# Editing an antibody against a RidA family protein

The surface covered by this antibody Fv lay on a RidA family protein from Pseudomonadota. It comprised a charge-rich helix, the loop preceding it and part of another helix. All structures and binding outcomes described here were predicted by a model, not measured.

Target sequence: MKREALRVEPISSAEVPIERQSELVMEQMKLCLETAGASLDSVMKCNVYCTSTKHFAAFNAVYARYFPNYPPARIFVCTPEWFGPFDVEIDCIAMM

Starting antibody: VH: EVQLQQSGPELEKPGASVKISCKASGYTFTFDFMNWVKQSNGKSLEWIGNISTRTGTISYNQKFKGRATLTVDKSSSTAYMQLKSLTSEDSAVYYCAREKEVGSPPHYWGQGTTLTVSS VL: DIQMTQSPASLSASVGETVTITCRASKNIEKYVAWYQQKQGKSPQLLVYNAKKLAEGVPSRFSGSGSGTQFSLKINSLQPEDFGSYYCQHLSDTSWTFGGGTKLEIK

Predicted complex (target, then binder):
Amino acid sequence: MKREALRVEPISSAEVPIERQSELVMEQMKLCLETAGASLDSVMKCNVYCTSTKHFAAFNAVYARYFPNYPPARIFVCTPEWFGPFDVEIDCIAMM
Amino acid sequence: EVQLQQSGPELEKPGASVKISCKASGYTFTFDFMNWVKQSNGKSLEWIGNISTRTGTISYNQKFKGRATLTVDKSSSTAYMQLKSLTSEDSAVYYCAREKEVGSPPHYWGQGTTLTVSS
Amino acid sequence: DIQMTQSPASLSASVGETVTITCRASKNIEKYVAWYQQKQGKSPQLLVYNAKKLAEGVPSRFSGSGSGTQFSLKINSLQPEDFGSYYCQHLSDTSWTFGGGTKLEIK
């Protein structure tokens, strides 16, 4: 299967709801794992970065849809300033 | 140009199942969510759910969960919505729709598929 | 579970008049509302998003306003092509909830 190039959508905190931004990052993570022959089931830890603690509940609602059973260990960290035009990022460690 | 072409009208009996198709063209099918909307009595609009055309992840409106099934076929750039256990309340026009960009409002709509369920 | 209460359900007006349609959300949805026009036998067409932003190609006689829970669509100087149905929609999360619609008819 050929890996699709990611479309970087212009997203800002003023234009797109945090739940939709959260879906985008979870979809990108899922795609990266599947392209490498892994899956969300092999994720051991997630690091989640947000611009505000007010986003926690909305992000969690989306996150839970991608990890319906036992979610991996997670750190949720807020940093009010970064260089991107978005409000949430995620990275992970997974068993390949 | 982006186009969403839906399958033709359906006539069914109560208790049957129906599968409506939505063929996409004019863009890369695997970069978005495909949404499905029901319009009853030419007025009420209800979201049924969406499916990631990239990963197959599905979100359903709770009202339709268990009765609606969303699928995609990447090789034909076609999304499908199946309804089971039809009743007369399922008689409606069904639309597929997608956002222009993820998180923007739905901009591209199919032409609609009329479903009539009668005894 | 966000509800959108749209009013009026129907409205009669003459060409050249100004009309306002309103929509109330059951929860604070910030600016995340869109407005659609639907003509008889056609699919909905986007008019306004993020409460106040006009979609491409939409005439400036359309305007949106509001925030939080109260929103309005205003149509100045109605034209013959503006008659049809109008819907609000919240876009504050994954789900889509539409208002009940407003049928705008020629008087």

Numbering runs sequentially along each chain. Antibody residues are labelled heavy-chain or light-chain; all others belong to the target. Each candidate was compared with the parent sequence, the best design up to that point.

## Candidate 1

Heavy-chain G103R was paired with light-chain D93E. Heavy-chain Gly103 had grazed Val16 and Arg20, while light-chain Asp93 lay against the similarly charged Glu19.

The pair was predicted to impair binding severely. No reliable pose emerged. Arginine may have been repelled by Arg20, while glutamate kept an acid near Glu19.

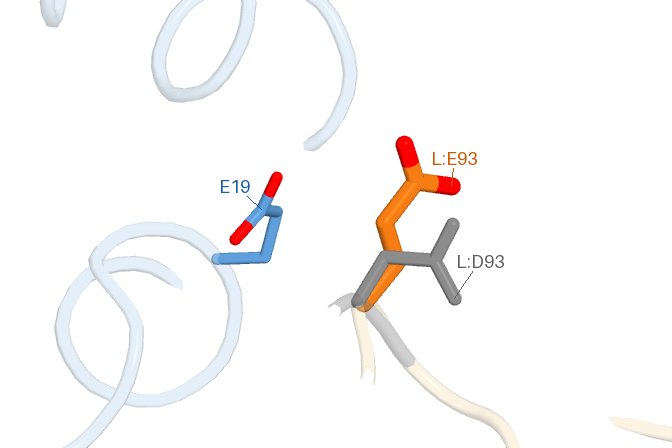
Light-chain D93E beside Glu19, with the old side chain gray, the new one orange and target residues blue. Throughout, dashed lines are the polar contacts of just the one model drawn; the discussion ignores those that don't recur across predictions.

## Candidate 2

The edits were heavy-chain T55H and light-chain L91F. Heavy-chain Thr55 had nestled against Glu27 and Lys30, hydrogen-bonding to both, the latter through a backbone contact. Light-chain Leu91 had brushed Pro17.

This candidate underperformed badly in silico and could not be placed confidently. A histidine ring may have fitted poorly in threonine's small niche, though either edit could have been responsible.

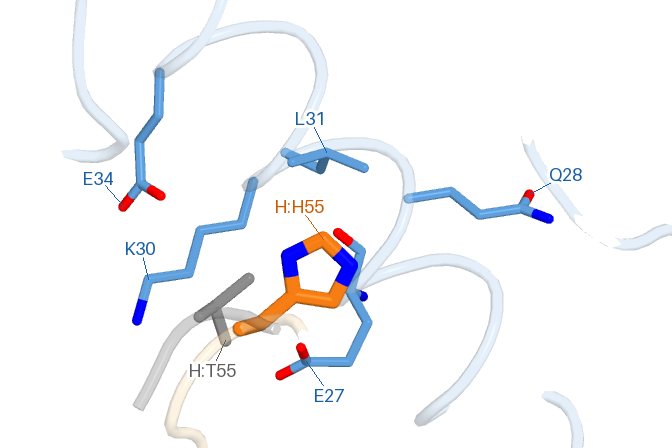
Heavy-chain T55H, overlaid on the parent pose, near Glu27, Lys30 and Leu31.

## Candidate 3

Heavy-chain F31P accompanied light-chain S92G. Heavy-chain Phe31 had made no consistent target contact, and light-chain Ser92 had skimmed Pro17 and Glu19.

These edits were predicted to improve binding and were carried forward. The proline grazed Gln28, and the glycine kept serine's faint contacts. Heavy-chain Ser59 lost its hydrogen bond to Arg65, but light-chain Asp93 no longer held its charge close to Glu19. Reduced repulsion or altered loop shape may have helped.

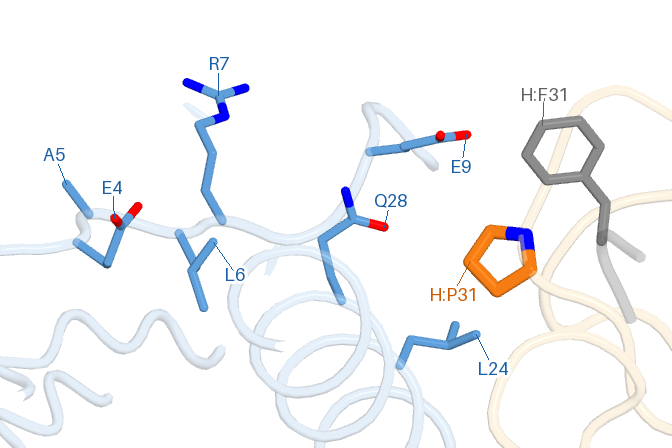
Heavy-chain F31P with target residues including Leu24 and Gln28.

## Candidate 4

This candidate combined heavy-chain T57V and light-chain Y32Q. Heavy-chain Thr57 had hydrogen-bonded to Glu27 and Lys30 and rested on Tyr66. Light-chain Tyr32 had covered Val16 and Pro17.

It was expected to be a weaker binder. Valine, which lacks a hydroxyl, touched Lys30 and Tyr66 without either hydrogen bond. Glutamine only grazed Pro17, and light-chain Lys31 lost a salt bridge to Glu15. These losses apparently outweighed new heavy-chain contacts with Arg20 and Arg65.

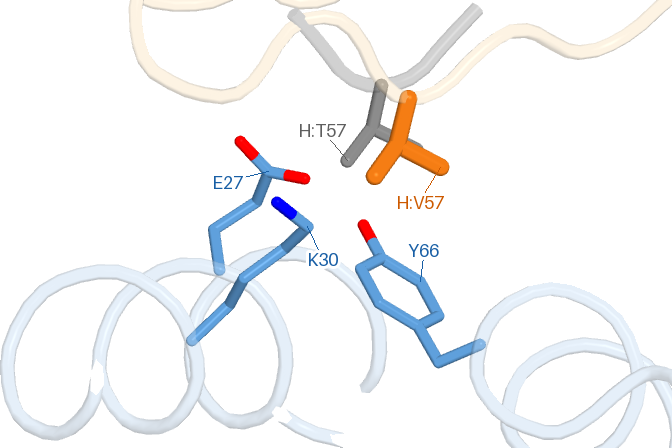
Heavy-chain T57V among Glu27, Lys30 and Tyr66.

## Candidate 5

Two light-chain edits came together, N50D and D93G. Asn50 of that chain had hydrogen-bonded to the Glu15 backbone, and its Asp93 had leaned on Glu19.

By the model, binding became far less likely. The new aspartate put a negative charge beside Glu15, probably exchanging attraction for repulsion. Glycine scarcely reached Glu19, and light-chain Thr94 lost its hydrogen bond to Glu23.

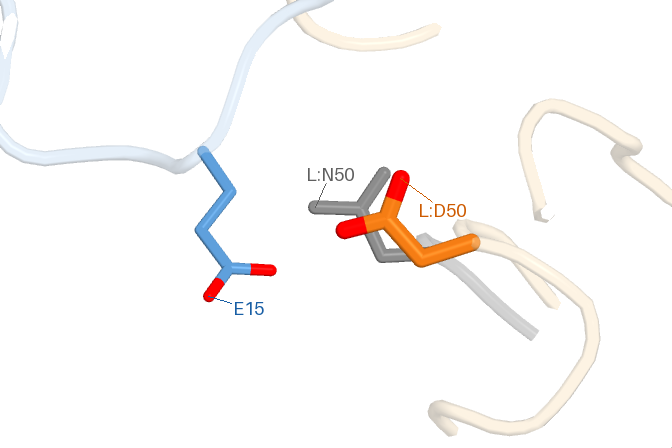
Light-chain N50D next to Glu15.

## Candidate 6

Light-chain Y32F was joined by light-chain L91N. The tyrosine had lain across Val16 and Pro17, whereas the leucine had only brushed Pro17.

The candidate outperformed the parent sequence in silico and replaced it. Phenylalanine preserved the packing, suggesting that this nonpolar patch did not need tyrosine's hydroxyl. Asparagine lightly touched Pro17 and Arg20. Such similar contacts left the gain unexplained.

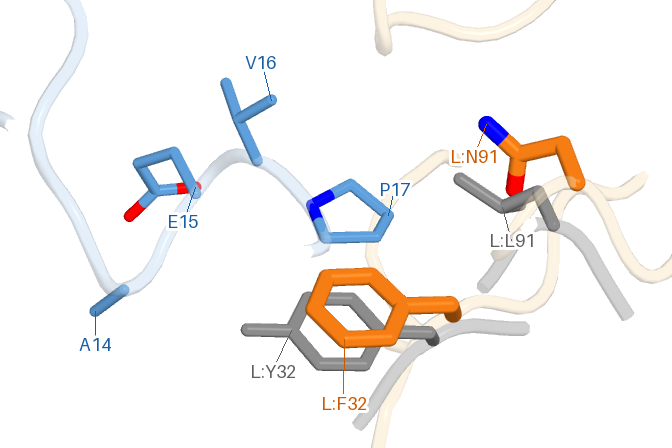
Light-chain Y32F and L91N near Val16 and Pro17.

## Candidate 7

The light chain received F32D and G92D. Its Phe32 had covered Val16 and Pro17, and its Gly92 had skirted Pro17, Glu19 and Arg20.

Predicted binding diminished sharply, and no dependable pose was found. Aspartate was probably a poor cover for the nonpolar patch, and the second acid may have been repelled by Glu19.

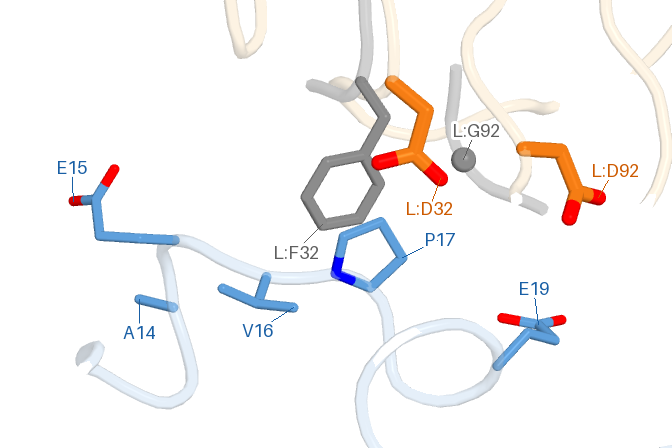
Light-chain F32D and G92D, overlaid on the parent pose, near Val16, Pro17 and Glu19.

## Candidate 8

Heavy-chain T57V returned, now with light-chain G92T. The threonine had hydrogen-bonded to Glu27 and Lys30; the glycine had made only glancing contacts around Pro17.

The model judged this candidate less likely to bind. Valine again packed without hydrogen bonds, and heavy-chain Thr55 lost its backbone bond with Lys30. Light-chain Thr92 merely grazed Pro17 and Glu19. A second setback with T57V suggested that the hydroxyl mattered, although neither test isolated it.

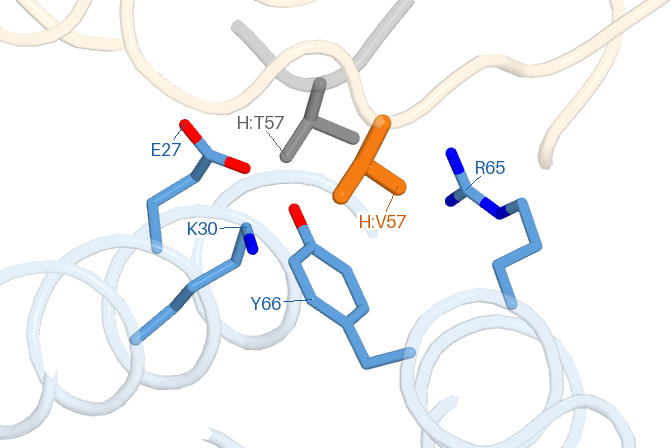
Heavy-chain T57V with Glu27, Lys30, Arg65 and Tyr66.

## Candidate 9

Heavy-chain T57Y was combined with light-chain K53S. Heavy-chain Thr57 had linked Glu27 and Lys30, and light-chain Lys53 had formed a salt bridge with Glu15.

A much weaker binder was expected, with no trustworthy pose. Tyrosine carries its hydroxyl much farther from the backbone than threonine does, so it probably could not make the same bonds. Serine also removed a charge partner for Glu15.

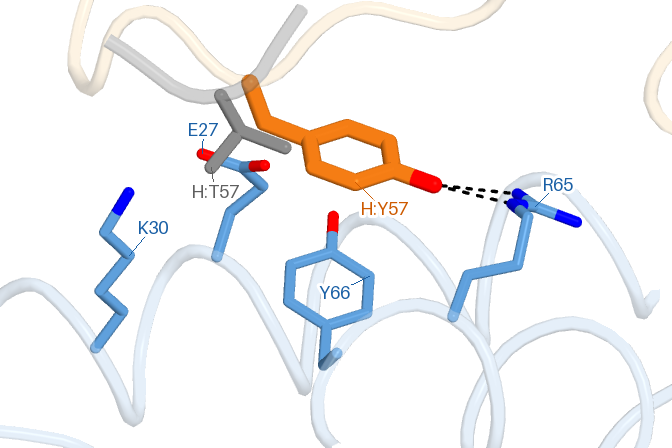
Heavy-chain T57Y beside Glu27, Lys30 and Tyr66.

## Candidate 10

The light-chain edits were F32K and T94G. The phenylalanine had rested on Val16 and Pro17, while the threonine had hydrogen-bonded to Glu23 and Arg65.

Together they were predicted to diminish binding greatly. The model settled on no convincing pose, plausibly because lysine brought charge to a nonpolar patch and glycine had no side chain for hydrogen bonding.

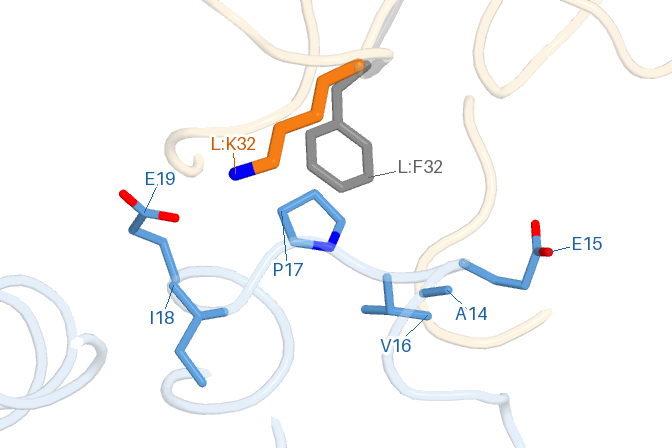
Light-chain F32K, overlaid on the parent pose, near Val16 and Pro17.

## Candidate 11

Light-chain N50S came with light-chain G92R. The asparagine had hydrogen-bonded to the backbone and side chain of Glu15, and the glycine had skimmed Pro17, Glu19 and Arg20.

In silico, the candidate underperformed by a wide margin. Arginine formed a salt bridge with Glu19, but serine hardly reached Glu15, and light-chain Thr94 lost its bond to Arg65. The new charge pair apparently could not repay those losses.

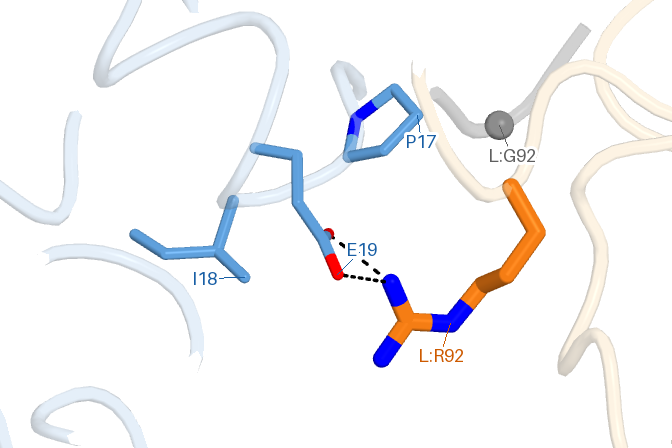
Light-chain G92R with Pro17, Ile18 and Glu19.

## Candidate 12

Heavy-chain S52W was paired with light-chain T94N. The serine had hydrogen-bonded to Glu27, and the threonine to Glu23 and Arg65.

The edits were predicted to impair binding heavily, leaving the pose uncertain. Tryptophan was probably too bulky beside Glu27, and asparagine may not have reproduced threonine's bonding geometry.

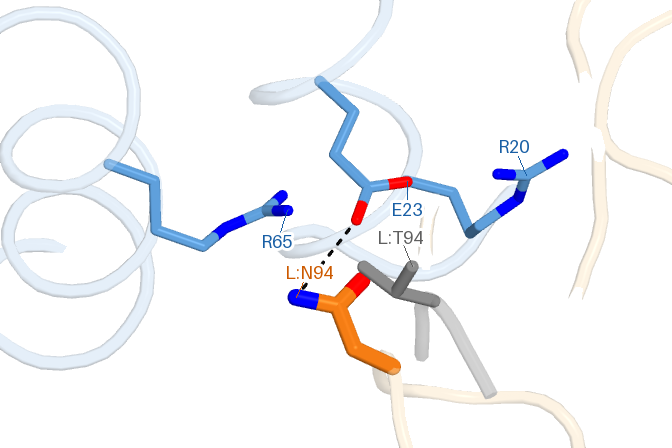
Light-chain T94N near Arg20, Glu23 and Arg65.

## Candidate 13

The heavy chain received S52A and R54K. Its Ser52 had hydrogen-bonded to Glu27, and its Arg54 had lain against Leu31.

This pair was predicted to boost binding and entered the parent sequence. Alanine packed against Glu27, and lysine kept the Leu31 contact. Heavy-chain Thr55 gained contact with Glu34 while losing its backbone bond with Lys30. Small size seemed to matter more than a hydroxyl at heavy-chain position 52, though neither edit could be credited alone.

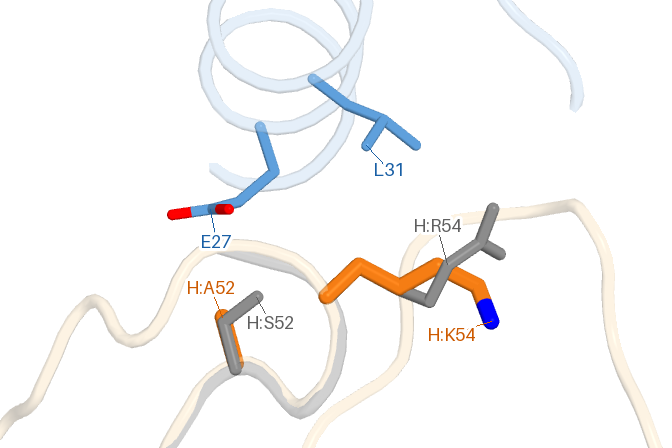
Heavy-chain S52A and R54K beside Glu27 and Leu31.

## Candidate 14

Heavy-chain T57M accompanied light-chain F32L. The threonine had bonded to Glu27 and Lys30, and the phenylalanine had covered Val16 and Pro17.

The result was expected to be a far weaker binder and lacked a reliable pose. Methionine offered no hydroxyl, and leucine, though nonpolar, may have been a poor substitute for a flat ring.

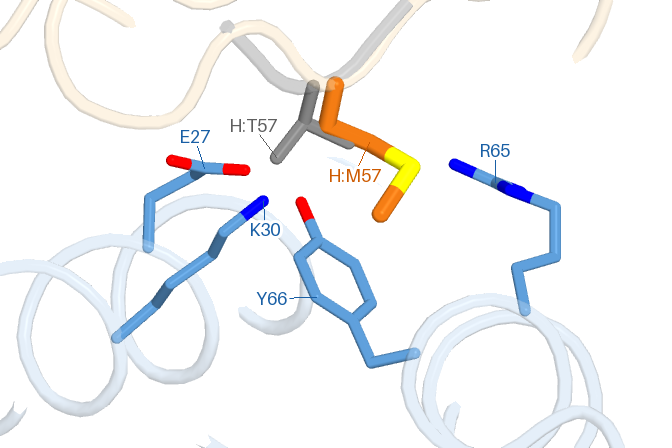
Heavy-chain T57M, overlaid on the parent pose, near Glu27, Lys30 and Tyr66.

## Candidate 15

Heavy-chain F33I was combined with light-chain F32V. The first phenylalanine had packed against Glu27, the second against Val16 and Pro17.

The model found binding much less likely and gave no confident placement. Both edits exchanged a broad ring for a smaller, branched side chain, which probably left gaps.

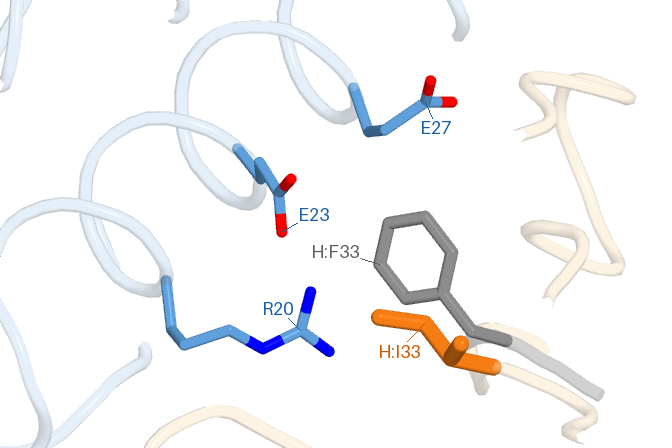
Heavy-chain F33I, overlaid on the parent pose, near Arg20, Glu23 and Glu27.

## What the predictions favored

Candidate 13 was the best design, carrying heavy-chain F31P, S52A and R54K and light-chain Y32F, L91N and S92G. It far outperformed the starting antibody in silico, with moderate confidence in its interface.

Final antibody: VH: EVQLQQSGPELEKPGASVKISCKASGYTFTPDFMNWVKQSNGKSLEWIGNIATKTGTISYNQKFKGRATLTVDKSSSTAYMQLKSLTSEDSAVYYCAREKEVGSPPHYWGQGTTLTVSS VL: DIQMTQSPASLSASVGETVTITCRASKNIEKFVAWYQQKQGKSPQLLVYNAKKLAEGVPSRFSGSGSGTQFSLKINSLQPEDFGSYYCQHNGDTSWTFGGGTKLEIK

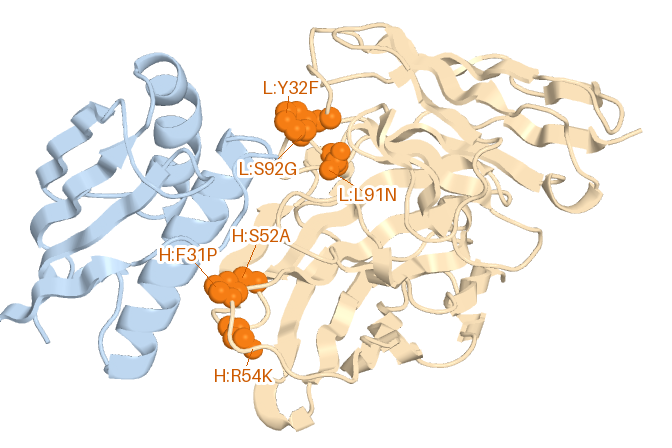
The final complex, with the target pale blue, the antibody pale orange and side chains that differ from the start as orange spheres.

Because edits came in pairs, preferences at single positions remained inferences. Along the main helix, the predictions favored short hydroxyl-bearing side chains: heavy-chain Thr55 and Thr57 at Glu27 and Lys30, and light-chain Thr94 between Glu23 and nearby Arg65. Heavy-chain Phe33 and a small residue at heavy-chain position 52 packed against Glu27. In the final model, heavy-chain Pro31 lay against Leu24, Glu27, Gln28 and Leu31, and heavy-chain Glu99 paired with Arg20.

On the target loop, the predictions favored an aromatic ring at light-chain position 32 over Val16 and Pro17, and positive charge from light-chain Lys31 and Lys53 at Glu15. They disfavored new acids near Glu15 or Glu19, bulk at heavy-chain positions 52, 55 and 57 or light-chain position 92, and edits that gave up the interface's aromatic rings or threonine hydrogen bonds.